Target, a hemerythrin-like domain-containing protein from Lipomyces: MALVHNIIIRGWNSMFLQARKLKNADVPDFLNYCQAWYWFVVGHHDSEEAVLFPASRRQRVLRVLWMRMSKTAFHHGLAEMKSYIETGLATPSKYDGDEFVKIFDSFAEAFHSHLTNEPLKLVSLASYNFDMETTRDATTQHALQRYSTTDVLPILWYNLDTKYEGGIWEDFPPLPAPVKWGMVNVMGWWRSNWWCFSSCSSSLVEREELYCLRKEY

Starting design, a 90-residue minibinder: MDWIEERAKEMLKAFFEGDPEKLLDLFMDFFERFIKEMINGGKTGLTEAQKERLEEIIDTMVMYAPDTLDEERLDRFLDLKEEFEENLGQ

Computed backbone of the complex, before any changes:
Amino acid sequence: MALVHNIIIRGWNSMFLQARKLKNADVPDFLNYCQAWYWFVVGHHDSEEAVLFPASRRQRVLRVLWMRMSKTAFHHGLAEMKSYIETGLATPSKYDGDEFVKIFDSFAEAFHSHLTNEPLKLVSLASYNFDMETTRDATTQHALQRYSTTDVLPILWYNLDTKYEGGIWEDFPPLPAPVKWGMVNVMGWWRSNWWCFSSCSSSLVEREELYCLRKEY
Amino acid sequence: MDWIEERAKEMLKAFFEGDPEKLLDLFMDFFERFIKEMINGGKTGLTEAQKERLEEIIDTMVMYAPDTLDEERLDRFLDLKEEFEENLGQ
Repeated sequence: MALVHNIIIRGWNSMFLQARKLKNADVPDFLNYCQAWYWFVVGHHDSEEAVLFPASRRQRVLRVLWMRMSKTAFHHGLAEMKSYIETGLATPSKYDGDEFVKIFDSFAEAFHSHLTNEPLKLVSLASYNFDMETTRDATTQHALQRYSTTDVLPILWYNLDTKYEGGIWEDFPPLPAPVKWGMVNVMGWWRSNWWCFSSCSSSLVEREELYCLRKEY
Repeated sequence: MDWIEERAKEMLKAFFEGDPEKLLDLFMDFFERFIKEMINGGKTGLTEAQKERLEEIIDTMVMYAPDTLDEERLDRFLDLKEEFEENLGQ
């Protein structure tokens, strides 16, 4: 949960900080990166709902609590963001970074509050004999099986900072090194022009500078 | 791209099931197919920057391979690197 939420936040920041800085030629690739982030966030949320809330009566109470938290956090803002991304992809010459930033600003508090409060809500659910670790693993597996490998999943790799939280994630994921490197680089190959806007490099560490913020951009 | 989705999901399943030998076998097949697709498709469309990036990816994977892979799998990686270099990288 904390690692995935950090990935989502890094992606948010990378989009927010670059939205006003784009060269016109980069708009389609940037918006495709933002669309990948959008689907990554939606897929994470949908997998949490699918794993956490089977249809029993007790589980319906837990589902109501979860849905209330999720709906108040960011639903309207994500829908507005998706709509703007789709419009910009259809007509890139009409993209306005100031308008896109206004959308981020419109729900930034709700977005960050949701990600901060979700672990606290899950701890509250644990008082109902709820296995946090098993549920986290099932949610992760459910989401990873559903993401597009070339169009969505690389959001994970290219916003993963293994030095986060004092380096406790340094060995994450615990794959043999050639497998890890190959997955990171091969999955990102087909849409590589999208991932240049990401917060983290293929070395799974934060970039020194975001692409659009570099002096030579 | 259906083969990429299928193999990636098989590798993730093997990882979550704790089957590292199956994971390595799946990865070797995935990587071999990736290289052969790049050789076949790259004759018509890769930029020089893309070719350099592919070479960097392969070189880095070969650098990490001796500490992780058995001799047979390592030989297979080195054969793929040679095939790439003969057809695209150089």

The binder's three helices lie against a largely helical surface of the target, which includes a polar stretch from Gln145 to Thr150 and a mostly hydrophobic one from Leu175 to Trp190. Residues numbered up to 90 below are the binder's, and higher numbers are the target's. Each design is compared with the baseline, the best design so far. All structures and effects of changes are inferred from computer predictions, and none is measured.

## Design 1: positions 1 and 15

Would the Met1Ala, Phe15Arg variant bind the target better or worse than the starting design?

Prediction: Neither; about the same.

Ala1 gives up methionine's packing on target Thr150 and Trp190. In helix 1, Arg15 keeps phenylalanine's contact with Pro174 but loses Leu175. New packing elsewhere, including Met11 on target Met183, may compensate. The baseline stays.

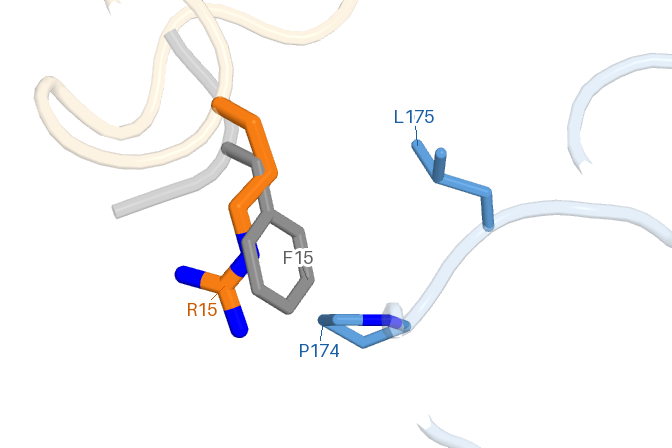
Phe15Arg beside target Pro174 and Leu175, with the old side chain gray, the new one orange and target residues blue. These views use one predicted model apiece and draw its polar contacts as dashes; the text follows the consensus of the predictions, so the two can differ.

## Design 2: positions 8 and 27

Ala8Asn with Phe27Leu would impair recognition of the target. True?

Prediction: Not true; recognition would improve.

Ala8 only packs on target Thr149, whereas asparagine's amide hydrogen-bonds to it and the side chain also reaches Met187. In helix 2, Leu27 trades phenylalanine's contacts with Pro178, Val179 and Gly182 for Val186. Binder Leu12 gains packing on Leu153 and Trp157. Either change could be responsible, and both enter the baseline.

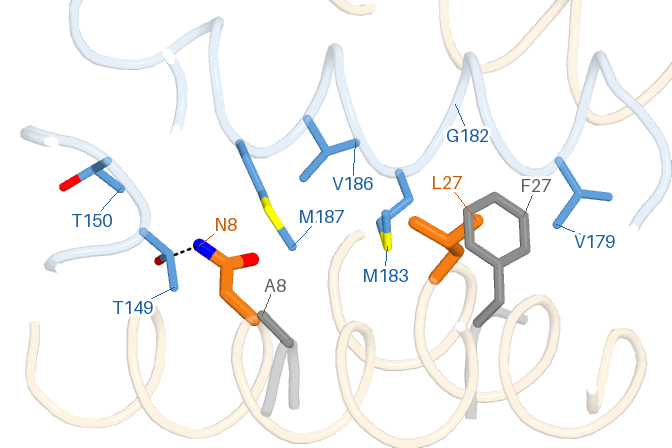
Ala8Asn and Phe27Leu near target Thr149, Val179, Val186 and Met187.

## Design 3: positions 9 and 46

Can I order Lys9Arg with Leu46Ile without worrying about losing binding?

Prediction: Yes, binding should improve.

Lys9 only grazes the target. Arginine, whose guanidinium group can donate several hydrogen bonds at once, engages the backbone of Leu144, Gln145 and Tyr147. In the binder's loop, Ile46 keeps leucine's packing on Trp189 and adds Trp190. Both changes plausibly help, and both are carried forward.

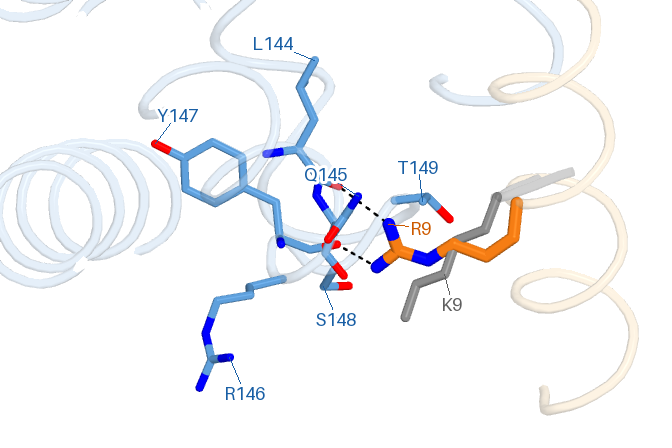
Lys9Arg beside the target stretch from Leu144 to Thr149.

## Design 4: positions 13 and 20

Would Lys13Asn with Pro20Ala bind better or worse than the baseline?

Prediction: Neither; about the same.

Lys13 has no steady contact, and Asn13 just brushes target Gln145. Ala20 loosens proline's packing on Leu175 and Pro176, apparently at little cost. Neither change is kept.

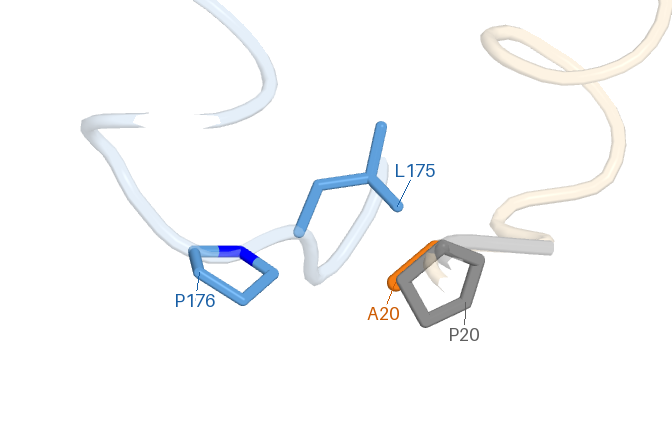
Pro20Ala beside target Leu175 and Pro176.

## Design 5: positions 23 and 34

Leu23Ala with Phe34Tyr would impair recognition. True?

Prediction: True, recognition would be impaired.

Both sit in helix 2. Leu23 covers target Val179 and Met183, but alanine reaches only Met183. Tyr34 keeps phenylalanine's contact with Trp189 and adds Trp190. Thinner hydrophobic packing at 23 may be the cost, though the tyrosine could contribute. The baseline stands.

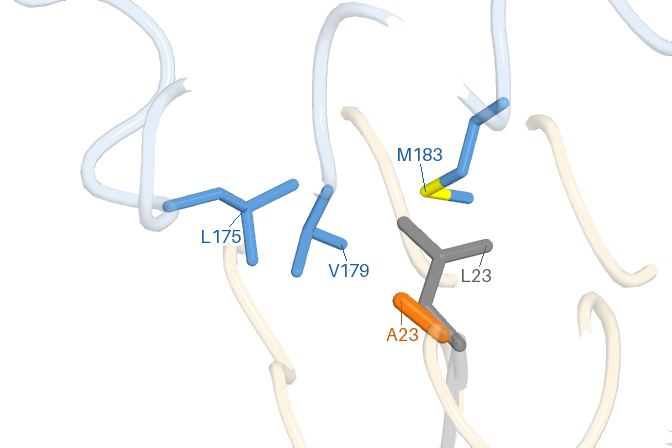
Leu23Ala near target Leu175, Val179 and Met183.

## Design 6: positions 12 and 24

Can I order Leu12Tyr with Leu24Val and expect to keep binding?

Prediction: No, binding likely drops.

Tyr12 retains leucine's packing on target Leu153, Trp157 and Met187 and adds a hydrogen bond to Trp157. Val24, like leucine, rests on Val179. Binder Thr68 loses Pro178, but the contacts offer no clear explanation. Perhaps the hydrophobic patch accommodates a bulky, polar-tipped ring poorly. Both leucines stay.

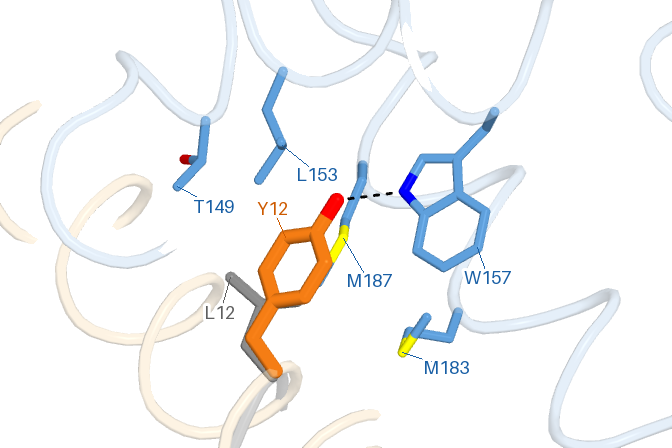
Leu12Tyr among target Leu153, Trp157, Met183 and Met187.

## Design 7: positions 19 and 60

Would Asp19Gln with Thr60Met bind better or worse?

Prediction: Worse than the baseline.

Loop residue 19 skims target Leu175 either way, and residue 60 in helix 3 still packs on Trp181. Binder Met1 and Pro20 lose contacts while Arg53 gains a hydrogen bond, leaving the drop without an obvious cause. Neither change is kept.

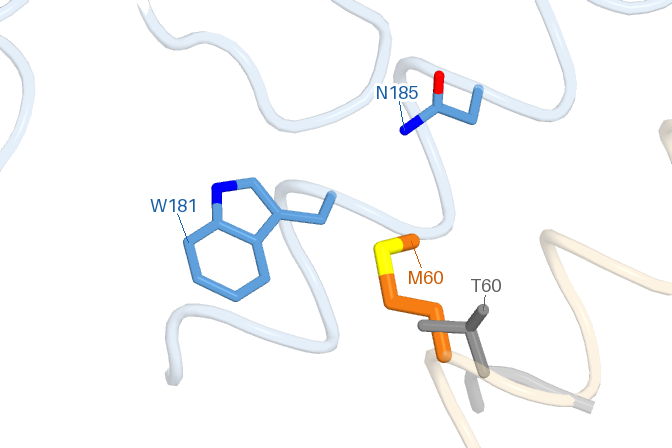
Thr60Met beside target Trp181 and Asn185.

## Design 8: positions 19, 20 and 30

Asp19Ile, Pro20Asp and Phe30Ile together would impair recognition. True?

Prediction: True, and severely.

The variant cannot be placed reliably on the target, so its contacts are unknown. In the baseline, Asp19 grazes Leu175, Pro20 packs on Leu175 and Pro176, and Phe30 lies against Val186 and Trp189. A charge beside the first hydrophobic patch, or a missing ring at the second, could be costly. All three changes are dropped.

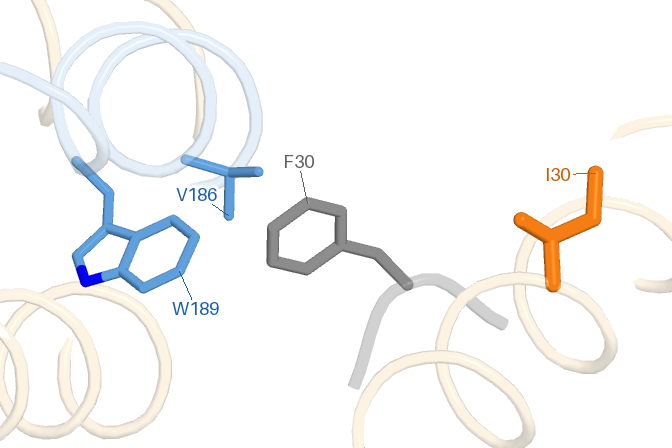
Phe30Ile near target Val186 and Trp189, with the variant laid onto the earlier design's pose.

## Design 9: positions 16, 46 and 54

Can I order Phe16Tyr, Ile46Val and Leu54Tyr without worrying about losing binding?

Prediction: No, binding likely drops.

Tyr16 keeps target Leu144 but exchanges Phe172 for Gln141. Ile46 and Leu54 both pack on Trp189, which their replacements scarcely reach, and Val46 also loses Trp190. Poorer coverage of these large aromatic side chains is a plausible cause. The baseline stays.

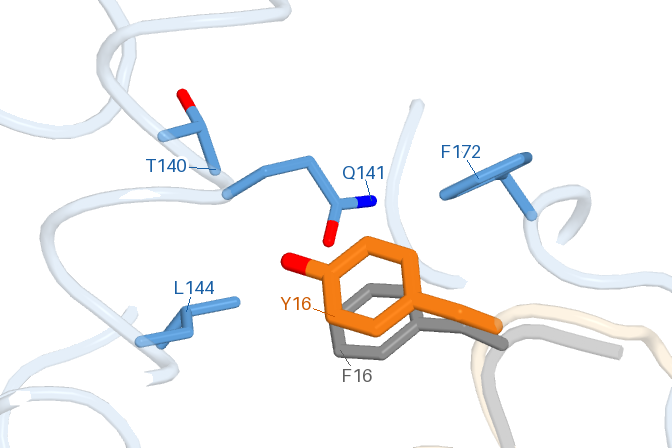
Phe16Tyr near target Gln141, Leu144 and Phe172.

## Design 10: positions 5, 31 and 53

Would the Glu5Met, Phe31Trp, Arg53Ser variant bind better or worse?

Prediction: Far worse than the baseline.

No trustworthy pose emerges. In the baseline, Glu5 hydrogen-bonds to the side chain and backbone of target Thr149, Phe31 packs on Val186, and Arg53 bonds to Asn185 while lying on Trp189. Methionine lacks the carboxylate, tryptophan needs more room and serine lacks the reach, so any could contribute. None is kept.

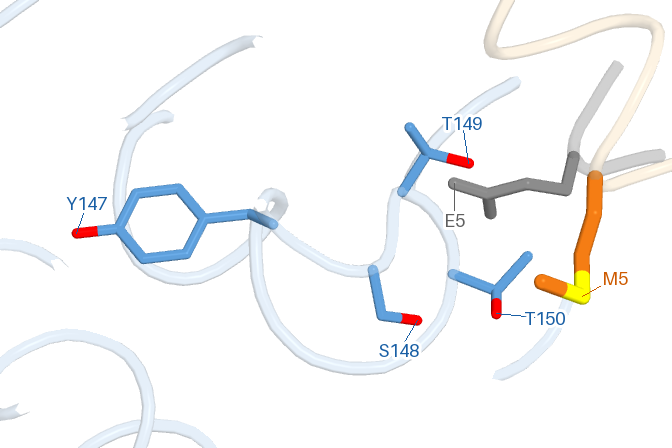
Glu5Met beside target Tyr147, Ser148, Thr149 and Thr150.

## Design 11: positions 5 and 8

Glu5Asp with Asn8Leu would impair recognition. True?

Prediction: True, recognition would suffer.

The shorter Asp5 keeps a hydrogen bond to target Thr149 but loses glutamate's backbone bond and packing. Leu8 packs on Thr149 and Met187 as asparagine does, yet its side chain cannot hydrogen-bond. Both changes thin the polar network around one threonine, which probably explains the drop. Glu5 and Asn8 remain.

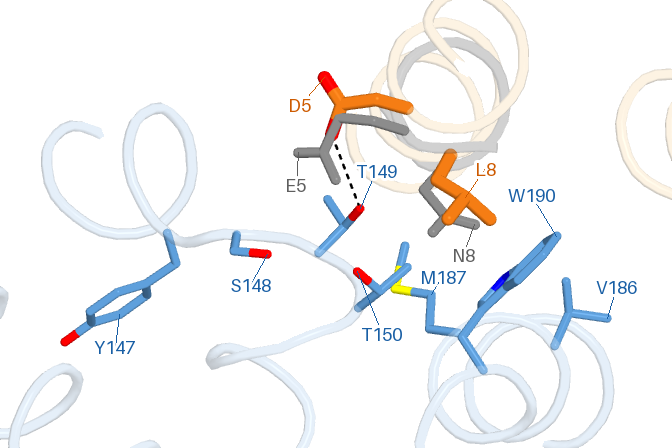
Glu5Asp and Asn8Leu near target Ser148, Thr149 and Met187.

## Design 12: positions 9, 34 and 50

Can I order Arg9Lys, Phe34Trp and Gln50Glu and expect to keep binding?

Prediction: No, binding likely weakens.

Lys9 bonds to the backbone of target Gln145 but loses Leu144 and Tyr147. Glu50 holds on to Trp189 but loses glutamine's bond to the Trp190 backbone, perhaps because a carboxylate cannot donate one. Trp34 adds Trp190 to its Trp189 contact, as Tyr34 does in design 5, again with no net benefit. The baseline stands.

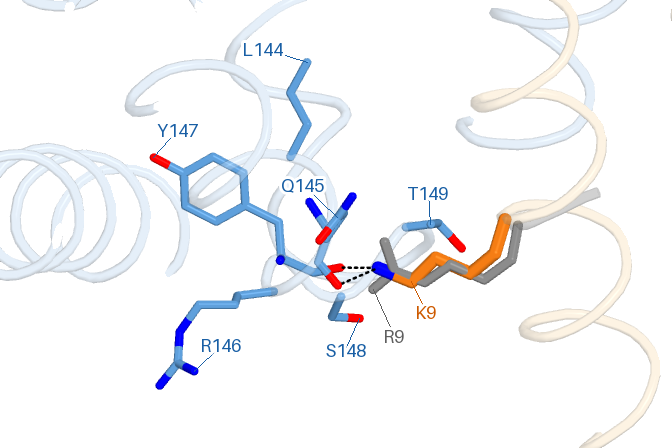
Arg9Lys beside target Leu144, Gln145, Tyr147 and Thr149.

## Design 13: positions 56, 57 and 60

Would Glu56Ala, Ile57Val and Thr60Val together bind better or worse?

Prediction: Better than the baseline.

All three lie in helix 3. Glu56 has no steady contact, whereas Ala56 packs on target Asn185. Val57 gives up isoleucine's packing on Trp181 and Asn185, only brushing Gly182 and Val186. Residue 60 moves from Trp181 to Pro178. Compact nonpolar side chains may let the helix settle more favorably, though no single change can be credited. All three join the baseline.

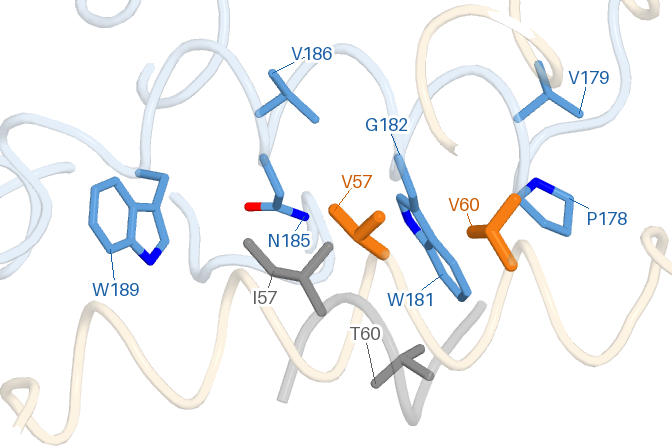
Ile57Val and Thr60Val near target Pro178, Trp181, Asn185 and Val186.

## Design 14: positions 20 and 49

Pro20Ala with Ala49Arg would impair recognition. True?

Prediction: True, and by a wide margin.

Ala20 loosens proline's contact with target Leu175. Ala49 packs on Ser192, and arginine extends to Asn193 and Cys196, hydrogen-bonding to Asn193 and Tyr211. However, binder Thr47 loses its own bond to Asn193. Since Pro20Ala is tolerated in design 4, on an earlier baseline, suspicion falls on the arginine, whose bulk may disturb the fit despite its new bonds. Neither change is kept.

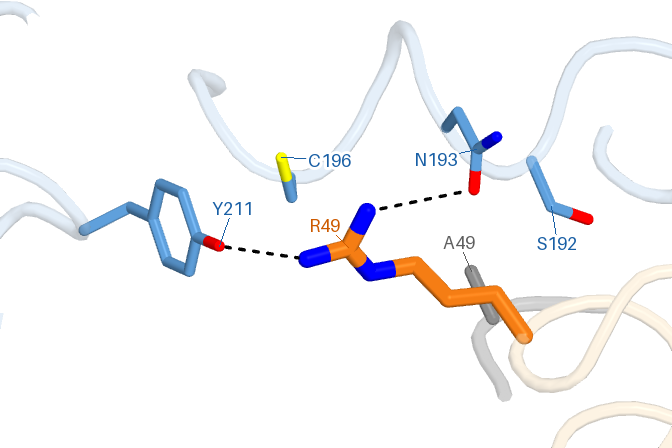
Ala49Arg beside target Ser192, Asn193, Cys196 and Tyr211.

## Design 15: positions 48 and 61

Can I order Glu48Gln with Met61Asn without worrying about losing binding?

Prediction: No, binding likely drops sharply.

Residue 48 has no steady target contact in either form. Nor does Met61 in this baseline, while Asn61 packs on target Pro178 and bonds to its backbone. That gain does not explain the result. Methionine may support the binder's own packing, and Thr47 again loses its bond to Asn193. The baseline stays.

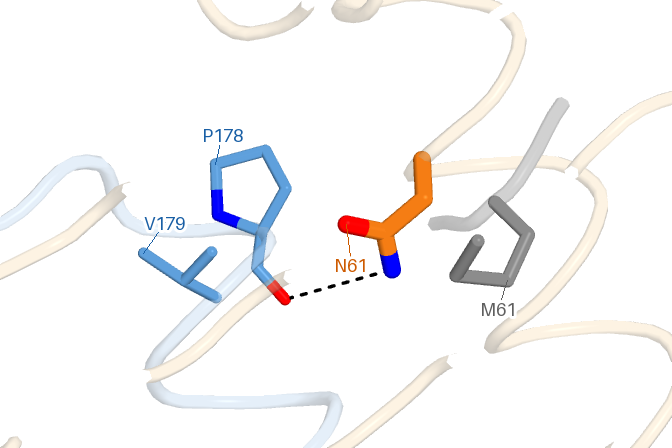
Met61Asn beside target Pro178 and Val179.

## Design 16: positions 4 and 53

Would Ile4Leu with Arg53Ile bind better or worse?

Prediction: Far worse than the baseline.

Leu4 keeps isoleucine's contact with target Trp190 and adds Thr150. Arg53 hydrogen-bonds to Tyr158 and stretches along Asn185, Gly188, Trp189, Ser192, Trp195 and Ser202. The short, nonpolar Ile53 retains only Asn185 and Trp189, making it the likelier cause. Both changes are dropped.

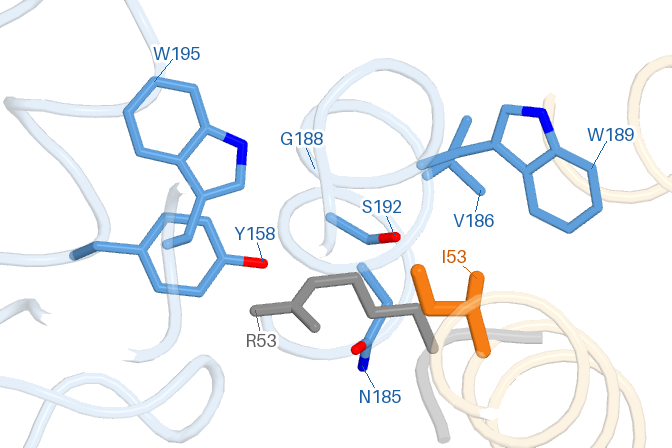
Arg53Ile among target Tyr158, Asn185, Trp189, Ser192 and Trp195.

## Design 17: positions 12 and 15

Leu12Pro with Phe15Leu would impair recognition. True?

Prediction: True, recognition would be badly impaired.

The binder shifts on the target. Pro12 leaves leucine's patch of Leu153, Trp157 and Met187 for Gln145 and Thr149. Phe15 spans Trp169, Pro173, Leu175, Lys180 and Met183, of which Leu15 keeps only Met183. Proline lacks the backbone NH a helix relies on, so distortion of helix 1 may compound the lost packing. Neither change is kept.

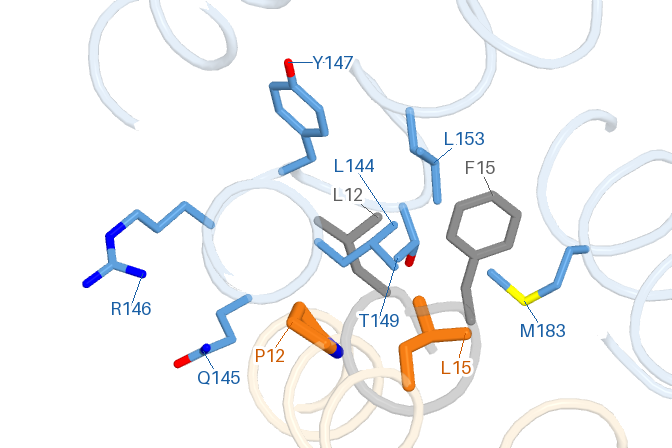
Leu12Pro and Phe15Leu near target Gln145, Thr149, Leu153 and Met183, with the old binder laid onto the new pose.

## What the target wants

The best overall is design 13: MDWIEERNREMLKAFFEGDPEKLLDLLMDFFERFIKEMINGGKTGITEAQKERLEAVIDVMVMYAPDTLDEERLDRFLDLKEEFEENLGQ

It carries Ala8Asn, Lys9Arg, Phe27Leu, Leu46Ile, Glu56Ala, Ile57Val and Thr60Val. It is predicted to bind far better than the starting design, with a confidently modelled interface.

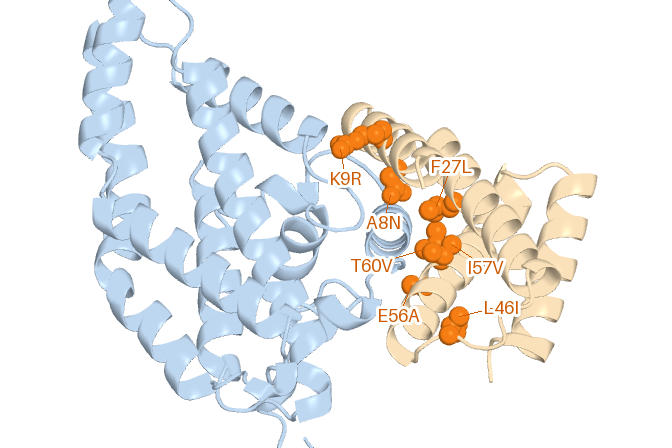
The final complex, with the target pale blue, the binder pale orange and side chains that differ from the start as orange spheres.

Because changes come in groups, preferences at single positions are inferences. The predictions favor hydrogen-bonding side chains facing the target's Leu144 to Thr149 stretch: binder Glu5 and Asn8 at Thr149, and Arg9 along the backbone. Beside them, they favor hydrophobic packing, with Leu12 on Leu153, Trp157 and Met187, Phe15 near Leu175 and Met183, and Leu23 and Leu27 along Val179 to Val186.

Target Trp189 is best covered by binder Phe30, Phe34, Gln50 and Leu54, with the long Arg53 reaching past it to Tyr158. Small side chains suit binder positions 49, 56, 57 and 60.

The predictions argue against proline within helix 1, shortening residues 5 or 53, bulk at 49, asparagine at 61 and larger rings at 34. An added hydrogen bond is no guarantee, as the designs carrying Tyr12, Arg49 and Asn61 each gain one yet are predicted to bind worse.